The target is glutathione S-transferase U19.

Target sequence: MANEVILLDFWPSMFGMRTRIALREKGVEFEYREEDLRNKSPLLLQMNPIHKKIPVLIHNGKPVNESIIQVQYIDEVWSHKNPILPSDPYLRAQARFWADFIDKKLYDAQRKVWATKGEEQEAGKKDFIEILKTLESELGDKPYFSGDDFGYVDIALIGFYTWFPAYEKFANFSIESEVPKLIAWVKKCLQRESVAKSLPDPEKVTEFVSELRKKFVPE

Starting binder: QSESDIFFDLLDSPDKLLRYLGVDPDDPAVTDEQMEDAVMQFFQMFFGGPADTMRAEARRFLKRR

Predicted complex (target, then binder):
């Protein structure tokens, strides 16, 4: 049976990292394609004409858009290995709530931490720390957000770690000092091959964000 | 660095990015909202953030004009 899997991606995207991890958790071979601005990506436009967002998961020529939907799709197609979402409807709803919380709250706060300055940056830093503390409280004493096994909420969050050194550099603080249990969770997740192979080097991300910051916060 | 050079080059100025996106910043018929929409969609394409966040970022970026 043919099983072609292509991921249209952008290497520092914490959203693309979710799909890389999900595919690797399932042991799915895939072709990684970095978006190429030089040639206008006709495939991206063809596969996601309305939103034009990466990542785009292409399975047997059929596009699946939105990283968090892609993770659910992967979980359903390759359901025999390493379940990502629980079967219980209430636990599924809670997992989806926390992924949505991350996408709406954490993403917005982290933009302010590195892409702004002055009072706006300080407000964003305060929000960012409060949001991470809320997530740390939800983690509690569990090994993963999803319980005993690595799952949906862990996949939604872990990619943000690759940007943490940039946040610390530009907002002058220690994330580990604020949320030590969350950092222990990061280290545990990094022991998984799916995570280790999917996340770029945070030093490389920091270099990228340093150049990016110059475009949004000129000095 | 080479893989990111073109991406950063497009972000050197709002007008450069707008022209790449097919929006003529010198056309008097082009509105601020049209420029915001184009830049917001580009930011969503690569950063993936929610529309409200990306529109706010597009607005800040366009203030550089």

All structures and binding outcomes here are computer predictions, not measurements.

Q: Binder I6 packs against target L37 and R38, and binder F8 against target F208, E211, L212 and K215. What does I6K+F8G do?

A: Predicted binding is far weaker, so the start remains the working design. The lysine pairs with target D36 but sits near positive R38, while the glycine offers only a backbone hydrogen bond to K215. Lost packing, repulsion and a looser helix may all contribute.

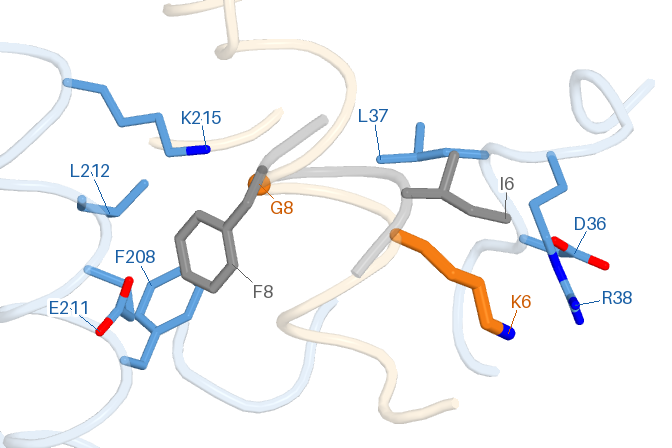
I6K+F8G near target D36, R38, F208 and K215, with old side chains gray, new ones orange and target residues blue. Here and below, any dashes link polar atoms that lie close in one sampled model; a bond that most other predictions lack is treated as absent in the text.

Q: Binder F47 touches target L212 and F216, and its backbone hydrogen-bonds to Y107. How does F47L fare?

A: The edit is predicted to be damaging. Leucine keeps target Y107 and L212 but loses F216, suggesting that it fills this hydrophobic space less fully.

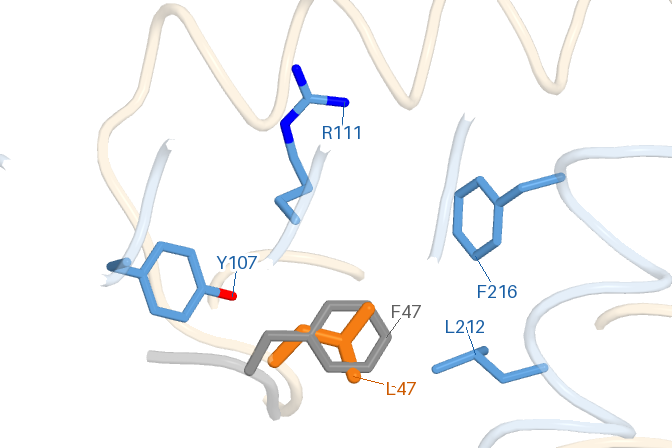
F47L with target Y107, L212 and F216.

Q: Binder F43 rests on target F216, and binder R64 hydrogen-bonds to the backbone of target K215. What follows from F43V+R64K?

A: The pair is predicted to be strongly deleterious. Both contacts survive, so they do not explain the drop. Binder F47 gains neighbours and Y20 loses packing on target L37, hinting at a rearrangement around the smaller valine.

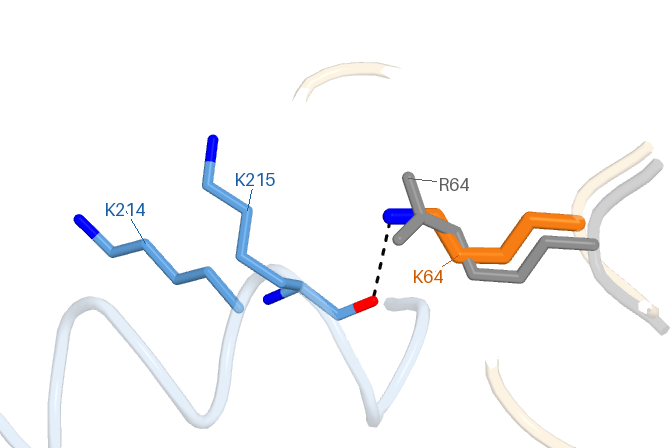
R64K beside target K214 and K215.

Q: Binder L10 touches target L37, while binder R60 forms a salt bridge with target E120. What about L10P+R60K?

A: Predicted binding is much weaker, and the binder cannot be placed reliably. Proline probably disrupts the first helix, though its effect is not separated from the lysine's.

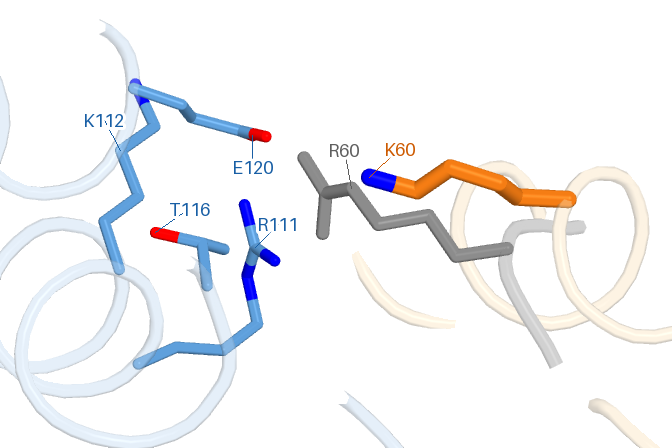
R60K with target R111, T116 and E120.

Q: Binder S4, in the first helix, lies against target F208. What does S4T do?

A: It is predicted to be beneficial and enters the working design. Threonine keeps target F208 and adds a hydrogen bond to W11, while new backbone bonds reach target K40 and K53 elsewhere. The extra methyl group may help orient the hydroxyl.

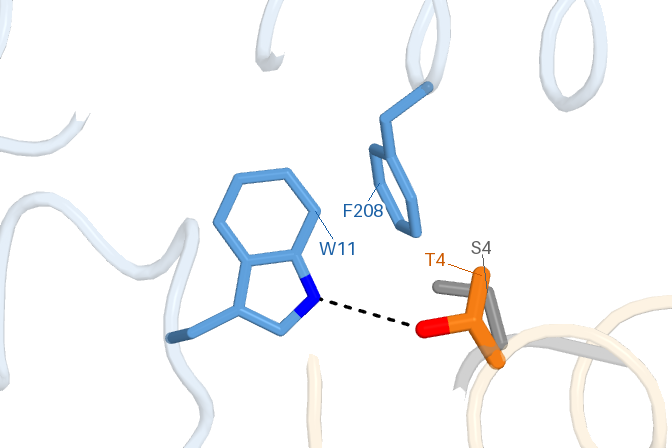
S4T with target W11 and F208.

Q: The backbone of binder Q1 hydrogen-bonds to target R38, and binder loop residue P50 sits on target Y107. How does Q1D+P50L compare?

A: This variant is predicted to be very damaging. Aspartate finds no lasting partner, leucine moves to target K104, and binder T53 also leaves target Y107. Proline may have held the loop in shape, though either edit could be responsible.

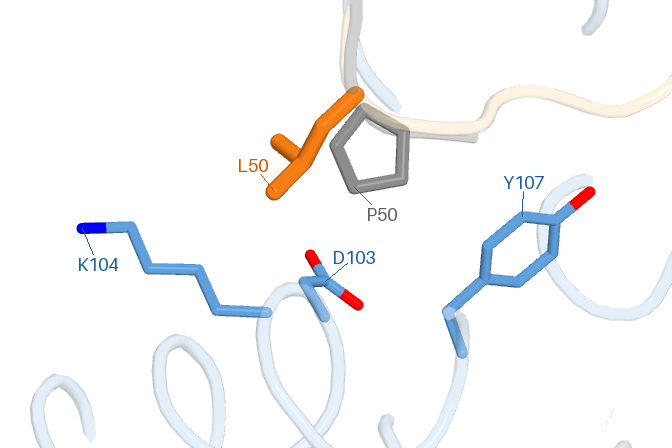
P50L near target D103, K104 and Y107.

Q: Binder L11 and F43 touch target K215 and F216, respectively. What happens with L11H+F43I?

A: Binding is predicted to be far weaker, with no dependable bound structure. A more polar residue and the loss of a phenyl ring could both undermine hydrophobic packing.

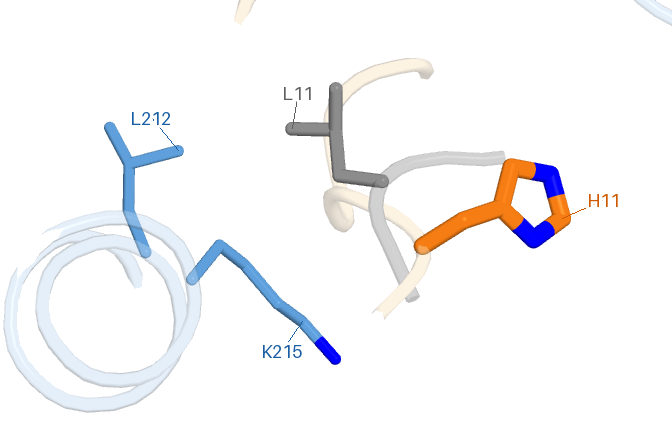
L11H laid onto the earlier design's pose, beside target L212 and K215.

Q: Binder E3 pairs with target R38 and bonds to the L37 backbone, but lies near negative D36. Binder F46 contacts target F10, E35, L37 and I54. What does E3Q+F46M do?

A: Predicted binding is stronger, and both edits carry forward. Glutamine keeps the backbone bond and packs against target E35 and D36, while methionine retains F10 and L37. Relief of repulsion may outweigh the lost salt bridge, but neither edit is tested alone.

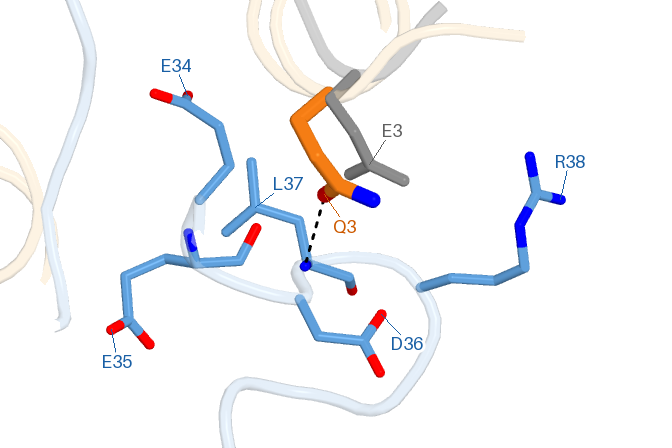
E3Q alongside target E34 through R38.

Q: Binder F7 nestles among target F10, L37, F208 and L212. How does F7D fare?

A: It is predicted to be severely deleterious, leaving the binder's placement uncertain. Burying a small, charged side chain among these hydrophobic residues is probably costly.

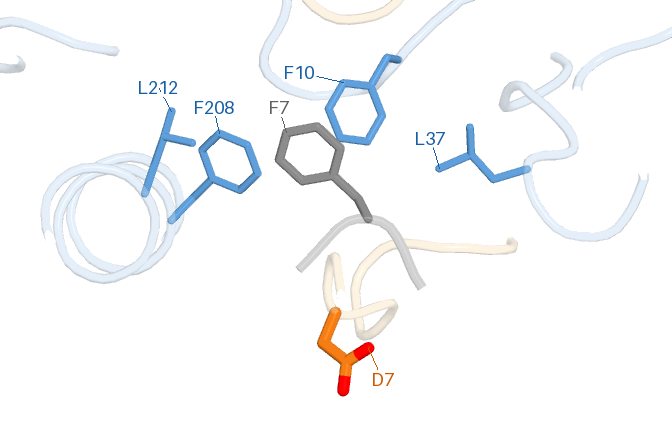
F7D laid onto the earlier design's pose, among target F10, L37, F208 and L212.

Q: Binder T53 touches target Y107 and R111 and hydrogen-bonds to D108. Binder E57 touches target F216 and pairs with R111. What follows from T53K+E57V?

A: Predicted binding is weaker. Lysine forms a salt bridge with target D108 but leaves Y107 and R111, while valine keeps its packing without the charge pair. Losing threonine's close fit may matter, though the effects cannot be separated.

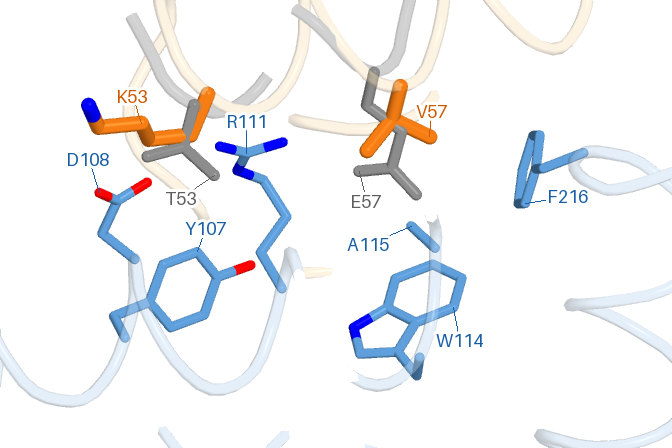
T53K+E57V with target Y107, D108, R111 and F216.

Q: Binder Q41 grazes target K52. Binder M45 contacts target L44 and K52 and shares a backbone hydrogen bond with I54. What about Q41K+M45R?

A: The variant is predicted to be highly damaging, and no trustworthy complex emerges. Two added positive charges near target K52 and K53 plausibly cause repulsion.

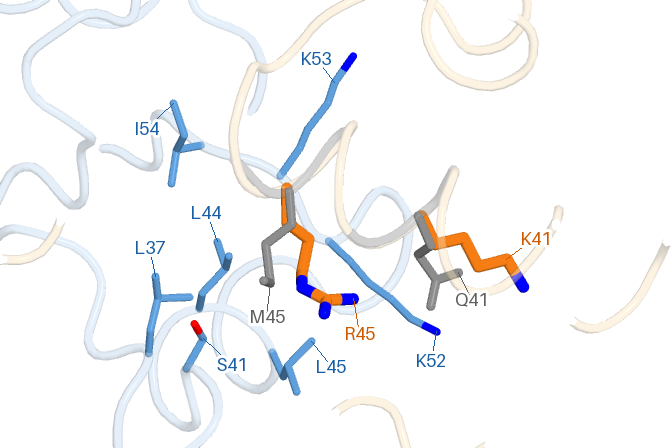
Q41K+M45R laid onto the earlier design's pose, near target L44, K52, K53 and I54.

Q: Binder Q3 touches target E35 and D36 and bonds to the L37 backbone. Binder F8 covers target F208, E211 and L212. How does Q3M+F8E compare?

A: Predicted binding is far weaker. Methionine spreads along the target loop but loses the hydrogen bond. Glutamate gives up target F208 and L212 and faces negative E211. Both changes plausibly hurt.

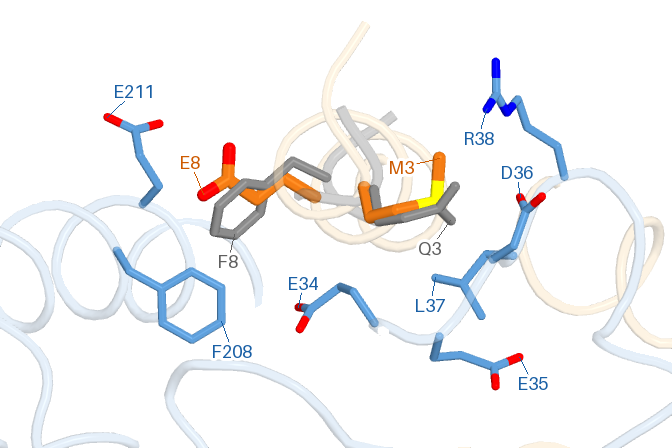
Q3M+F8E with target D36, L37, F208 and E211.

Q: Binder loop residue G48 only brushes target F15, K53 and I54. What does G48D do?

A: It is predicted to be neutral and is not kept. Aspartate touches target F15 and forms a salt bridge with K53. Repulsion from target E66, and a lost bridge between binder D12 and target K215, may cancel the gain.

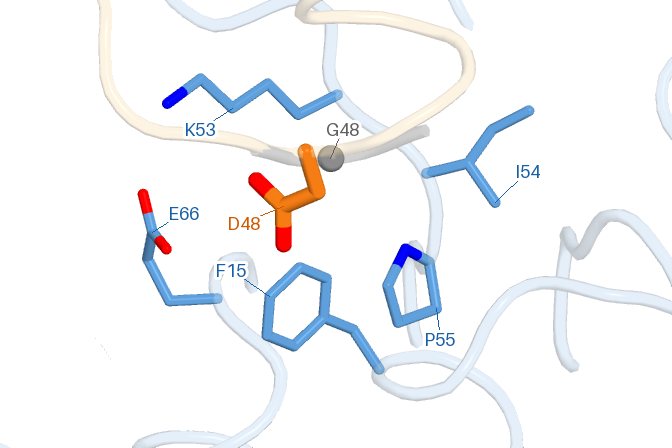
G48D near target F15, K53 and E66.

Q: Binder F43 and R60 both touch target F216, and the arginine also meets target T116 and E120. What happens with F43W+R60K?

A: The pair is predicted to be deleterious. Both residues still reach target F216, but lysine loses T116 and the E120 salt bridge. That loss or tryptophan's bulk could be the cause.

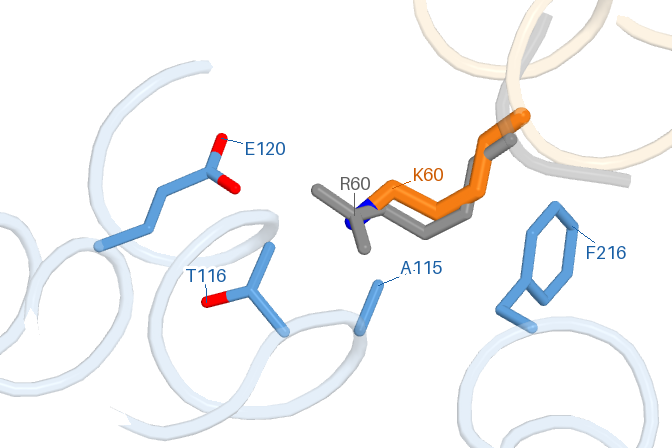
R60K with target T116, E120 and F216.

Q: Binder F8 lies on target F208, E211 and L212, while binder E57 pairs with target R111 and touches F216. How does F8L+E57L fare?

A: It is predicted to be advantageous and becomes the working design. Binder L8 keeps those neighbours and adds packing and a backbone bond to target K215. Binder L57 loses the salt bridge but fits among target R111, W114 and F216. Better nonpolar packing at either site may explain the gain.

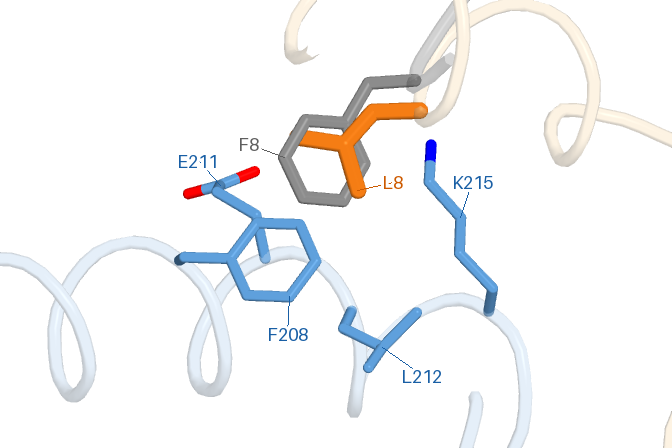
F8L against target F208, E211, L212 and K215.

Q: Binder R60 bonds to the backbones of target A115 and F216, touches T116 and pairs with E120. Binder F61 rests on target F216. What about R60Q+F61L?

A: The variant is predicted to be tolerated, and the working design stays unchanged. Glutamine preserves both backbone bonds, and leucine contacts target K215 and F216. The salt bridge appears dispensable here.

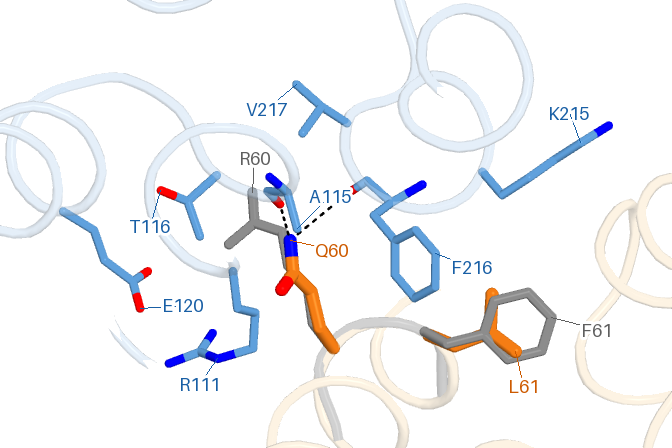
R60Q+F61L with target A115, E120, K215 and F216.

Q: Binder Y20 touches target L37 and bonds to its backbone. Binder M45 contacts target L44 and K53, with a backbone bond to I54. What does Y20F+M45I do?

A: Predicted binding is about the same, and neither edit is kept. Phenylalanine trades target L37 for K40 and L44, while isoleucine retains L44 and the I54 bond. The new contacts may offset those lost.

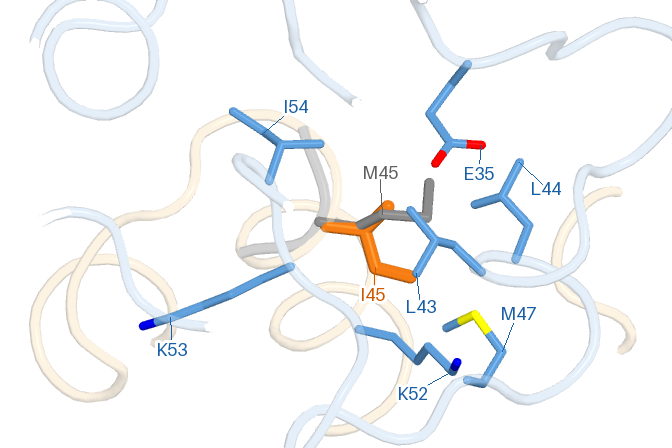
M45I near target L44, K53 and I54.

Q: Binder F7 contacts target F10, F208 and L212, and binder F43 touches target F216. How does F7Q+F43Y compare?

A: It is predicted to be very damaging. Tyrosine keeps target F216, but glutamine touches only F10 and L37, and hydrogen bonds to the target backbone at L37 and I54 disappear elsewhere. As with F7D, polarity probably suits this pocket poorly, though tyrosine may contribute.

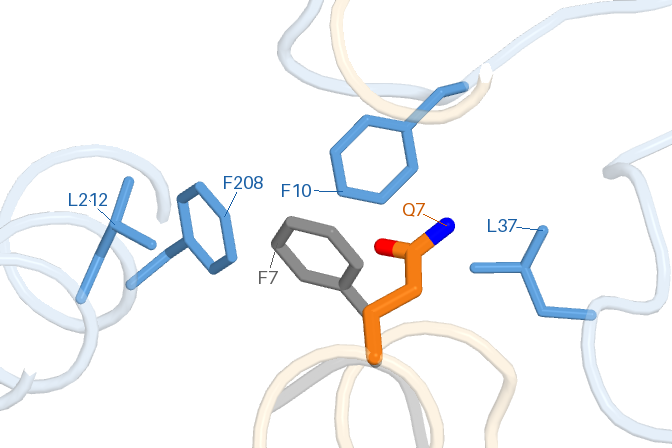
F7Q among target F10, L37, F208 and L212.

The best design carries E3Q+S4T+F8L+F46M+E57L, and its predicted binding is far stronger than the start's.

Final sequence: QSQTDIFLDLLDSPDKLLRYLGVDPDDPAVTDEQMEDAVMQFFQMMFGGPADTMRALARRFLKRR

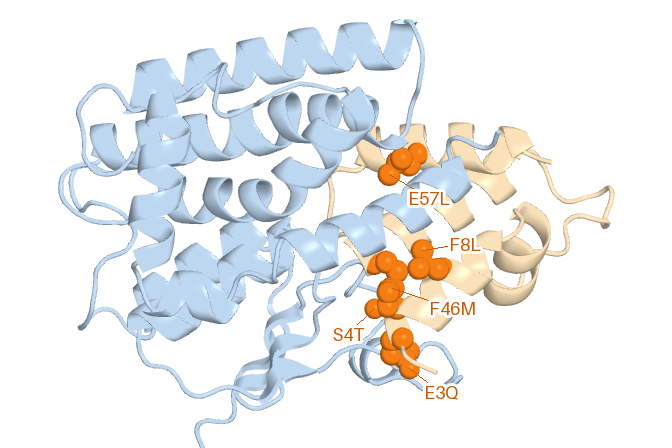
The final complex, with the target pale blue, the binder pale orange and side chains that differ from the start as orange spheres.

The predictions favor a hydrophobic centre, with binder F7, L8, M46 and F47 covering target F10, L37, F208 and L212, and binder F43 and L57 against target F216. Single edits support phenylalanine at binder positions 7 and 47. Every replacement of F43 also fares worse, though always alongside another edit.

Around that centre they favor uncharged hydrogen bonders: binder T4 to target W11 and, less certainly, binder Q3 to target D36 and L37 and binder T53 to target D108. Binder positions 20, 45, 48, 60 and 61 accept some change. The predictions argue against polar residues at binder position 7 and, on the evidence of paired edits, against glycine or glutamate at 8, proline within the first helix, replacing P50, and positive charges facing target K52 and K53.